Biochemist: The target is an anti-anti-sigma factor from Carboxydocella, or possibly one domain of it.

Its sequence: MLQVEKERLGERALIKISGALDLGTADAFKQQLVPLLLGETEVVFNFCGVKFIDSTGMGAVLDFLEELTLLGVTVTGWEIGPTLFEILQLLGMVVPAENGWVLKATDKEIPLALVCRDQ

The starting nanobody: QVQLQESGGGLVQAGGSLRLSCAASGRTFSIFAMGWFRQAPGKEREFVAAIIIKIGYTKYVDSVKGRFTISRDNSKNTVYLEMNSLKPEDTAVYYCGASVEPGIGFSRRSFYDYWGQGTQVTVSS

Modelled complex:
Amino acid sequence: MLQVEKERLGERALIKISGALDLGTADAFKQQLVPLLLGETEVVFNFCGVKFIDSTGMGAVLDFLEELTLLGVTVTGWEIGPTLFEILQLLGMVVPAENGWVLKATDKEIPLALVCRDQ
Amino acid sequence: QVQLQESGGGLVQAGGSLRLSCAASGRTFSIFAMGWFRQAPGKEREFVAAIIIKIGYTKYVDSVKGRFTISRDNSKNTVYLEMNSLKPEDTAVYYCGASVEPGIGFSRRSFYDYWGQGTQVTVSS
């Protein structure tokens, strides 16, 4: 149902997430992601393959961001579509930047690239 | 400005159930998240459960998963902690916290800006 894959993006890793993101898949998301992060210091999340996401699934992803710091991993970008963008806006976490948008959930801002066609 | 009032604590036998309530008043529309923490004698205060009010996302400490449920009422001004299958190690003062700033880290005490006075839960064997 949920899948997480890693591709090389220069010196960073691209973490591609596909399937459904909800409360029922949050543990699978974390279990699949942790092994892929071994040896990585910077990653970009790509959500274009997510066919279903609700606010609870987004909450779980945001909650996991705190744990990434403990693993020594910095998330340097999110590639998302309109649905995820709207959820982040509802949470008050989207901030305008000079050339787009950033996610502001901690002291560091994460660039948002609104590049996925559907979700 | 937000004020929090806990209620529902008490004495219960092991295996029993108890429901805590936390009623928020004041500028409640600004609340981002509410959470429950507890402090047992001789221990540090620990995270129990939290809910992001607008979206209903919940998080639990592992030791209470499957036994405790955090929820919110229709007004979103009151949150509940339903505690089932209680154990003596659940004995503690339970505190309700509220945060008015969006963010992550809702399992940390420092995330919460406002606190209630606490309610005692005692689980006898």

Where is the site?

Structural biologist: On a largely helical surface with adjoining loops. The nanobody's CDR2 lies against target S55 to D63, L90 and L91, its CDR1 meets L91 and M93, and its CDR3 reaches L62 to E66 and A105. Numbering is sequential along each chain, not an antibody scheme. All structures and binding outcomes here are computed, not measured.

Biochemist: Each step mutates the parent, the best nanobody so far. Suppose I say I55→L impairs predicted recognition. True?

Structural biologist: Not true; predicted recognition improves, and this becomes the parent. In CDR2, isoleucine rests against target S55 and L91. Leucine keeps both and adds M58, probably because branching farther from the backbone suits this hydrophobic patch.

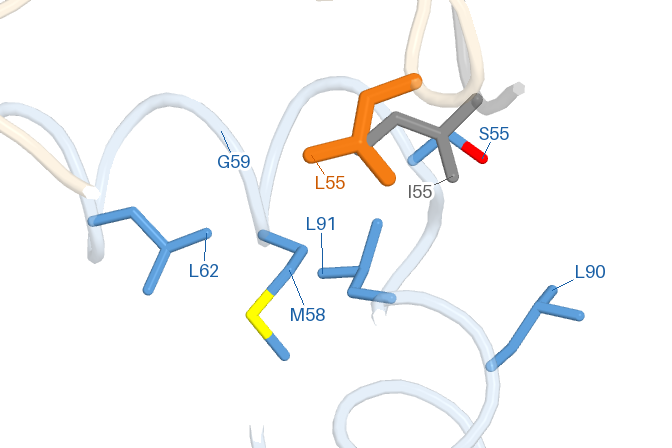
I55→L by target S55, M58 and L91, with the old side chain gray, the new one orange and target residues blue. Throughout, dashed lines are the polar contacts of just the one model drawn; a bond that most other predictions lack is treated as absent in the text.

Biochemist: Does S110→A/F111→D leave predicted affinity intact?

Structural biologist: No, it drops sharply, and no reliable complex emerges. In the parent's CDR3, S110 has no steady target contact and F111 only grazes target T106. Replacing an aromatic ring with a charge might unsettle the loop, but this step cannot separate the mutations.

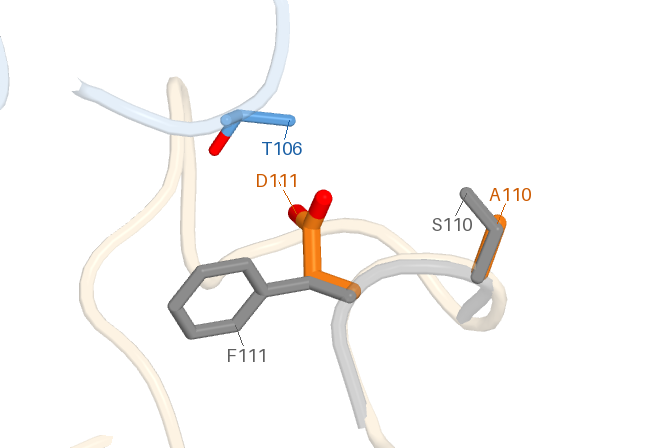
S110→A/F111→D laid onto the parent's pose, near target T106.

Biochemist: Is G103→L an improvement in modelled binding?

Structural biologist: No, it is neither better nor worse, so glycine stays. Either residue at this CDR3 position just brushes target M93, A105 and T106. Nearby, binder P102 gains a backbone hydrogen bond to T106 while binder R108 loses its salt bridge to target E66, so gains and losses may cancel.

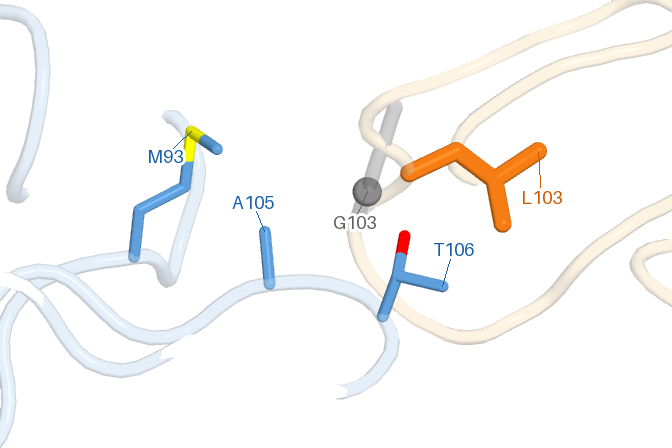
G103→L beside target M93, A105 and T106.

Biochemist: Does L55→T/Y57→R/F106→H cost us any predicted binding?

Structural biologist: Yes, a great deal, and the placement becomes uncertain. The parent's L55 covers target M58 and L91, its Y57 in CDR2 lies over G59 and A60 and hydrogen-bonds to K30 and D63, and its F106 in CDR3 contacts L62 and D63. All become more polar, plausibly weakening hydrophobic contact, though none can be singled out.

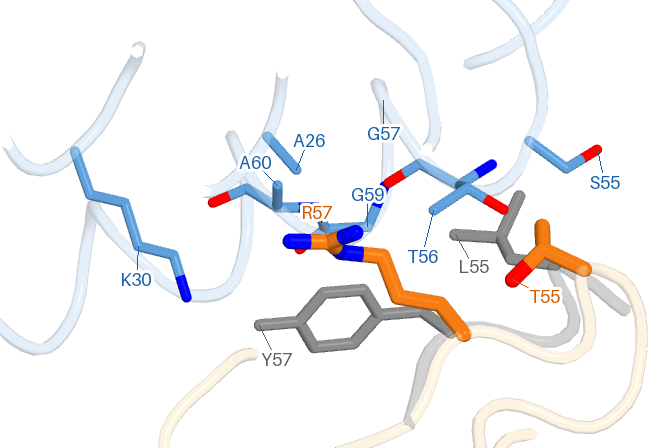
L55→T and Y57→R laid onto the parent's pose, near target K30, S55, G59 and A60.

Biochemist: Is F32→V/G105→K expected to make the binder stick better?

Structural biologist: No, predicted binding is much worse, without a dependable pose. F32 in CDR1 only skims target L91, and G105 in CDR3 skims E66, so lost contacts explain little. Lysine might seem suited to E66, but the loop may need glycine's flexibility, or CDR1 may need its ring.

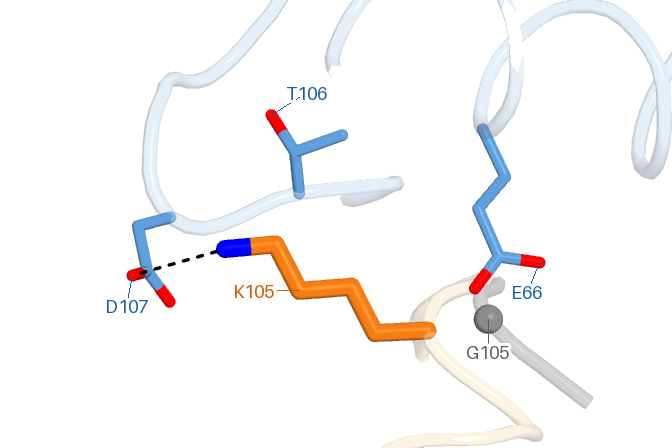
G105→K near target E66, T106 and D107.

Biochemist: Explain whether F111→D alone gains or loses predicted affinity.

Structural biologist: It loses heavily, again with no trustworthy complex. This mutation is therefore enough to account for the earlier paired failure. The phenylalanine hardly reaches target T106, so I suspect an effect on CDR3's shape or charge.

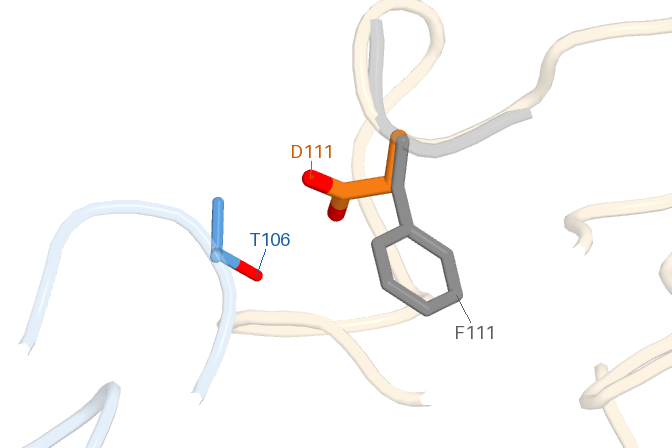
F111→D laid onto the parent's pose, near target T106.

Biochemist: My claim is that I31→T/S99→K/F111→D impairs predicted recognition. True?

Structural biologist: Not true; it improves in the model, and all three enter the parent. Positions 31 in CDR1 and 99 in CDR3 have no steady target contact before or after, and D111 sits near the like-charged target E66. Binder K59 gains a salt bridge to E66 as R108 loses one, and F32 gains target M93.

Since F111→D fails alone, one or both companions evidently compensate. K99 might balance the new charge, but the contacts don't establish that.

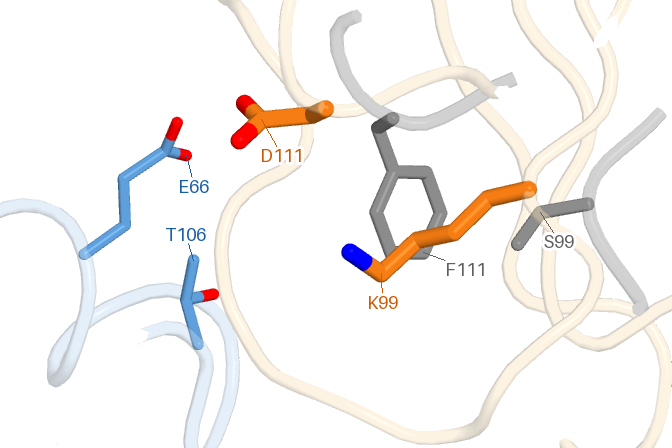
S99→K and F111→D, with target E66 and T106.

Biochemist: Does predicted affinity survive L55→F/Y57→I/K59→R?

Structural biologist: No, it falls steeply. Within CDR2, F55 contacts target L90 and L91 but gives up leucine's contact with M58 and backbone hydrogen bond to S55. I57 shifts to S55 and M58, losing tyrosine's hydrogen bond to D63. R59 keeps lysine's salt bridges to D63 and E66, so I suspect the other two more, though none is isolated.

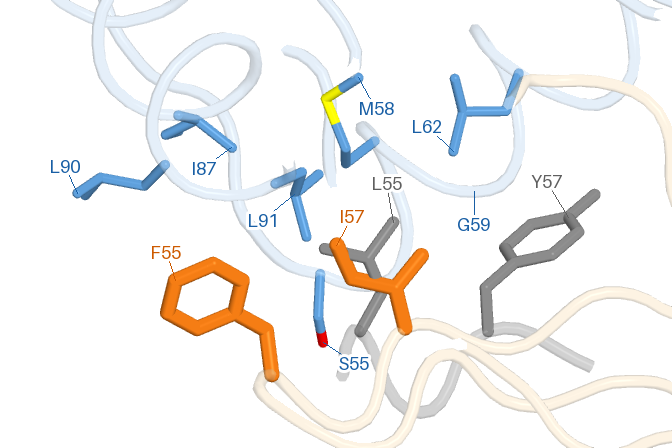
L55→F and Y57→I among target S55, M58, G59, L90 and L91.

Biochemist: Does S110→A by itself improve modelled binding?

Structural biologist: No, it is about the same, and serine stays. Neither side chain makes steady contact with the target, so the hydroxyl appears dispensable in this parent.

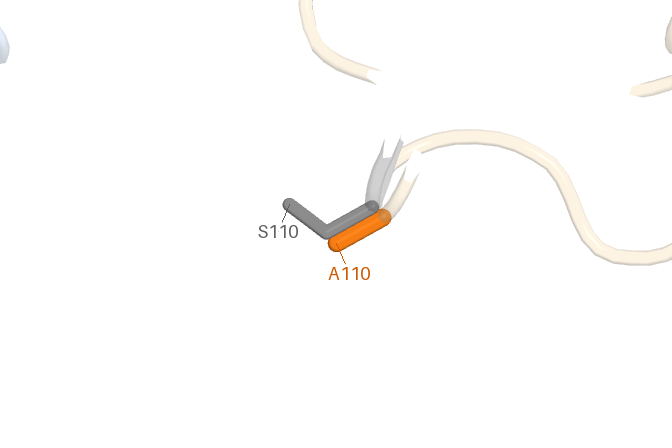
S110→A, with no target residue close enough to be drawn.

Biochemist: Is there a predicted cost to P102→R/F106→N?

Structural biologist: Yes, a large one. In CDR3, R102 keeps proline's contact with target G92 and adds a hydrogen bond to the L91 backbone, while N106 retains phenylalanine's backbone hydrogen bond to E66. Those contacts don't explain the loss; proline's rigidity or the aromatic bulk may support the loop.

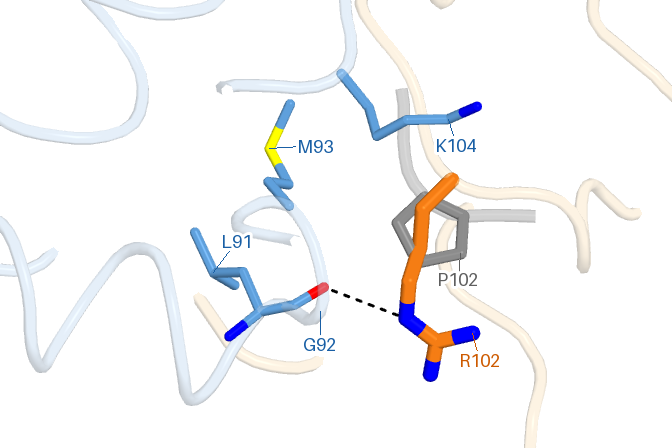
P102→R beside target L91, G92, M93 and K104.

Biochemist: Would K54→I/S110→D make it stick better in the model?

Structural biologist: Yes, predicted binding improves, giving a new parent. In CDR2, lysine's hydrogen bond to the target L90 backbone gives way to isoleucine's hydrophobic contact with L91. D110 now grazes target T106. Binder I104 also gains contact with target L103 and backbone hydrogen bonds with K104 and T106, suggesting a better-seated CDR3. This step alone cannot divide the credit.

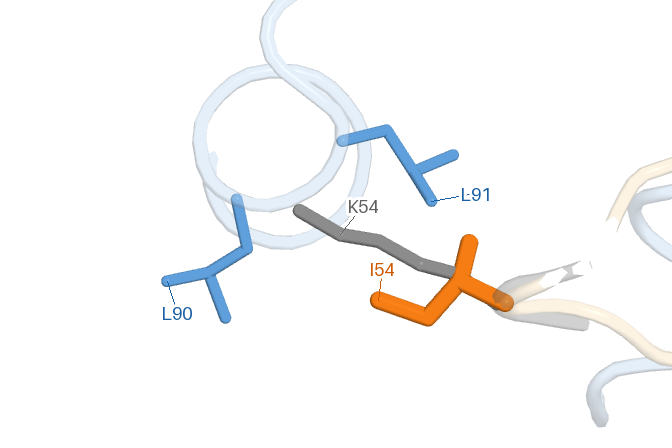
K54→I beside target L90 and L91.

Biochemist: Does G105→L gain or lose predicted affinity, and why?

Structural biologist: It loses, so glycine stays. Leucine settles against target E66 and T69, whereas glycine only brushes E66 and T106. But the neighbouring binder I104 loses target M93, L103 and its backbone bond with K104. A bulky side chain here seems to displace a more valuable neighbour.

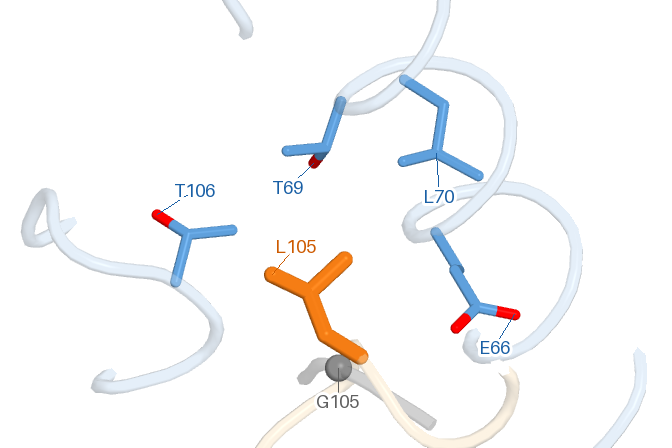
G105→L near target E66, T69, L70 and T106.

Biochemist: True or not: F32→L/L55→M/F106→L impairs predicted recognition?

Structural biologist: True, severely, and the model cannot place the binder reliably. In the parent, F32 meets target M93, L55 meets M58 and L91, and F106 meets L62 and E66. All the replacements are hydrophobic, so shape probably matters too, although I cannot say at which position.

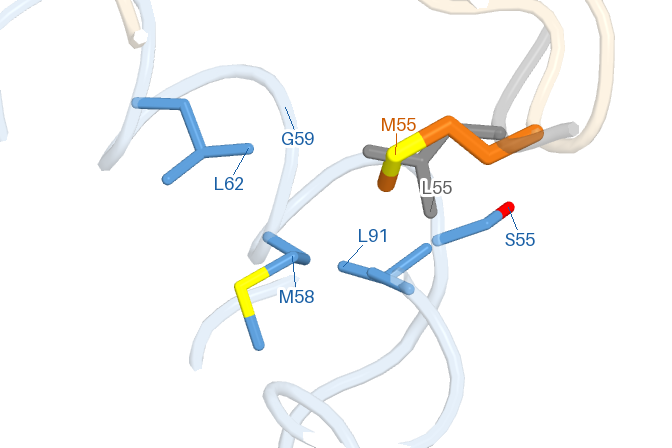
L55→M laid onto the parent's pose, among target S55, M58, L62 and L91.

Biochemist: Does Y57→W/G105→L/S107→T leave expected affinity intact?

Structural biologist: No, it drops greatly, leaving the pose unresolved. Tryptophan lacks the hydroxyl of Y57, which hydrogen-bonds to target K30 and D63. Threonine adds a branch at S107, a CDR3 residue hydrogen-bonded to target E66. G105→L is already unfavorable alone, and either companion may deepen the loss.

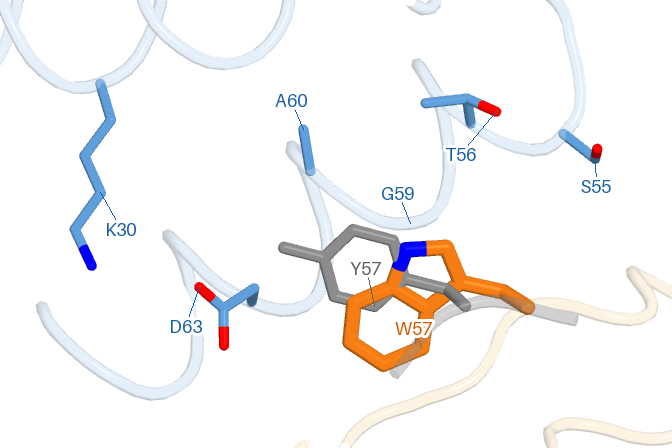
Y57→W near target K30, T56, G59, A60 and D63.

Biochemist: Is K59→Q/I104→F/F106→H a predicted improvement?

Structural biologist: No, a major regression, with no credible pose. Glutamine removes the charge that pairs K59 with target D63 and E66. Binder I104 nestles among target L62, L65, M93, L103 and A105, where a ring may not fit. Histidine puts a more polar ring at F106's place against L62. Any of these could contribute.

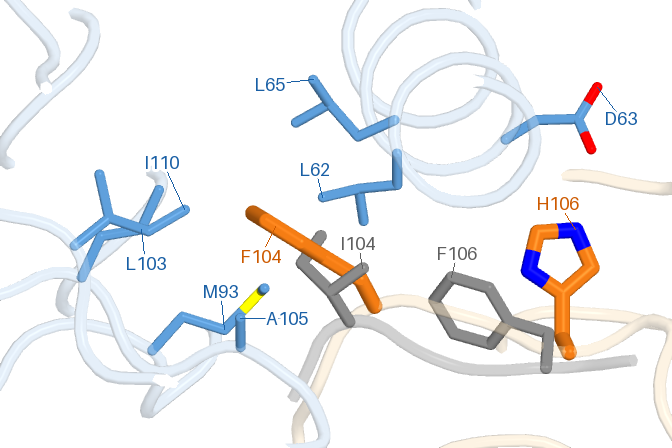
I104→F and F106→H near target L62, L65, M93, L103 and A105.

Biochemist: Does L55→H/D110→S cost anything in computed binding?

Structural biologist: Yes, much is lost, and the complex is no longer well defined. D110 only brushes target T106, and earlier parents tolerate serine there. Histidine is the likelier cause, since it brings polar atoms to leucine's place against target M58 and L91, but it is not isolated.

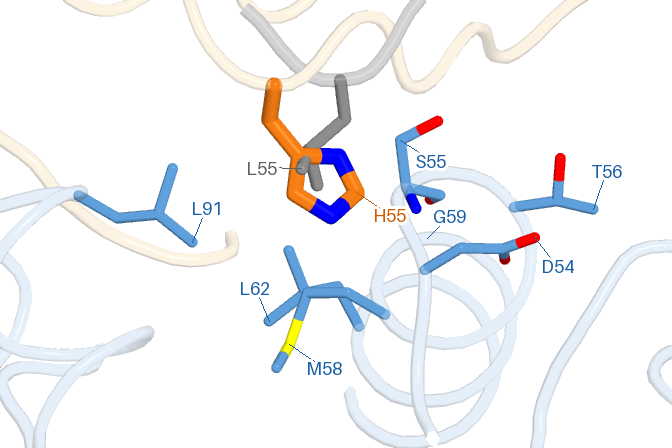
L55→H laid onto the parent's pose, among target S55, M58, L62 and L91.

Biochemist: Does the reversion I54→K make it stick better, as predicted?

Structural biologist: No, predicted binding is worse, so isoleucine stays. Lysine still touches target L91 and regains its hydrogen bond to the L90 backbone, but binder R108 loses target L70 and D111 loses its close fit against T106. This isolates a benefit from I54, perhaps because a nonpolar side chain suits these leucines better than a charged one.

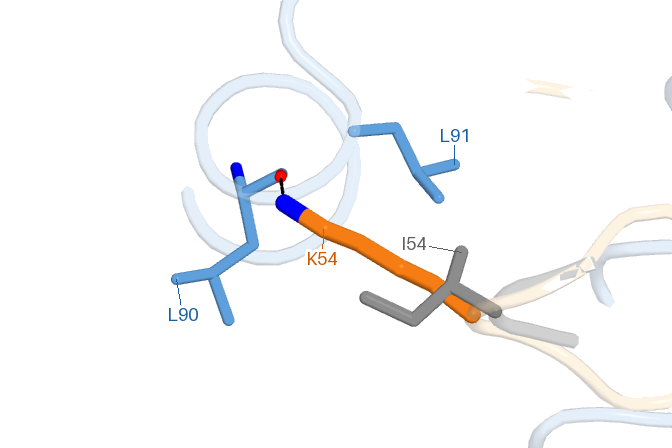
I54→K beside target L90 and L91.

Biochemist: Which design is best overall?

Structural biologist: The one carrying I31→T/K54→I/I55→L/S99→K/S110→D/F111→D. Its predicted binding is far better than the start's, and its interface is modelled with confidence.

Its sequence: QVQLQESGGGLVQAGGSLRLSCAASGRTFSTFAMGWFRQAPGKEREFVAAIIIILGYTKYVDSVKGRFTISRDNSKNTVYLEMNSLKPEDTAVYYCGAKVEPGIGFSRRDDYDYWGQGTQVTVSS

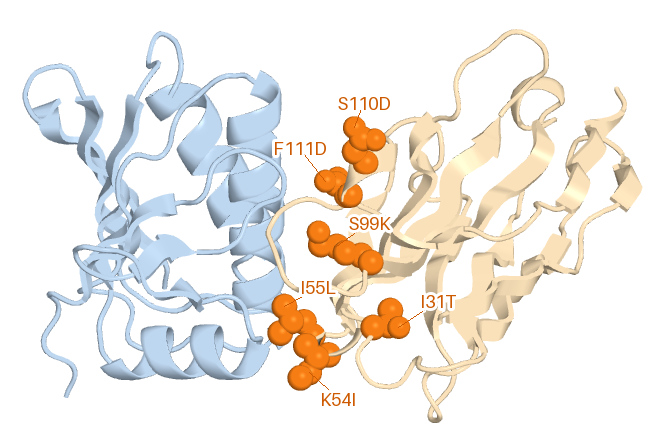
The final complex, with the target pale blue, the binder pale orange and side chains that differ from the start as orange spheres.

Biochemist: So what does this target want from a binder?

Structural biologist: The predictions favor aliphatic side chains on the target's M58 and L91 patch: binder I54 and L55, each supported by a single mutation. They also favor binder I104 among target L62, L65, M93 and L103, with its backbone bonded to K104 and T106, and a small glycine beside it at 105.

Binder Y57 supplies a ring and hydroxyl for target G59, A60, K30 and D63, K59 a positive charge for D63 and E66, and S107 hydrogen bonds to E66. F32 and P102 cover target M93, and F106 covers L62. Keeping these is favored, though they and I104 change only in combinations, so their individual importance is less certain.

The predictions argue against bulk at binder 105, lysine at 54, aspartate at 111 without its companion mutations and, more tentatively, polar or aromatic residues at 55. An added contact is not expected to help if it disturbs the fit of the residues around it.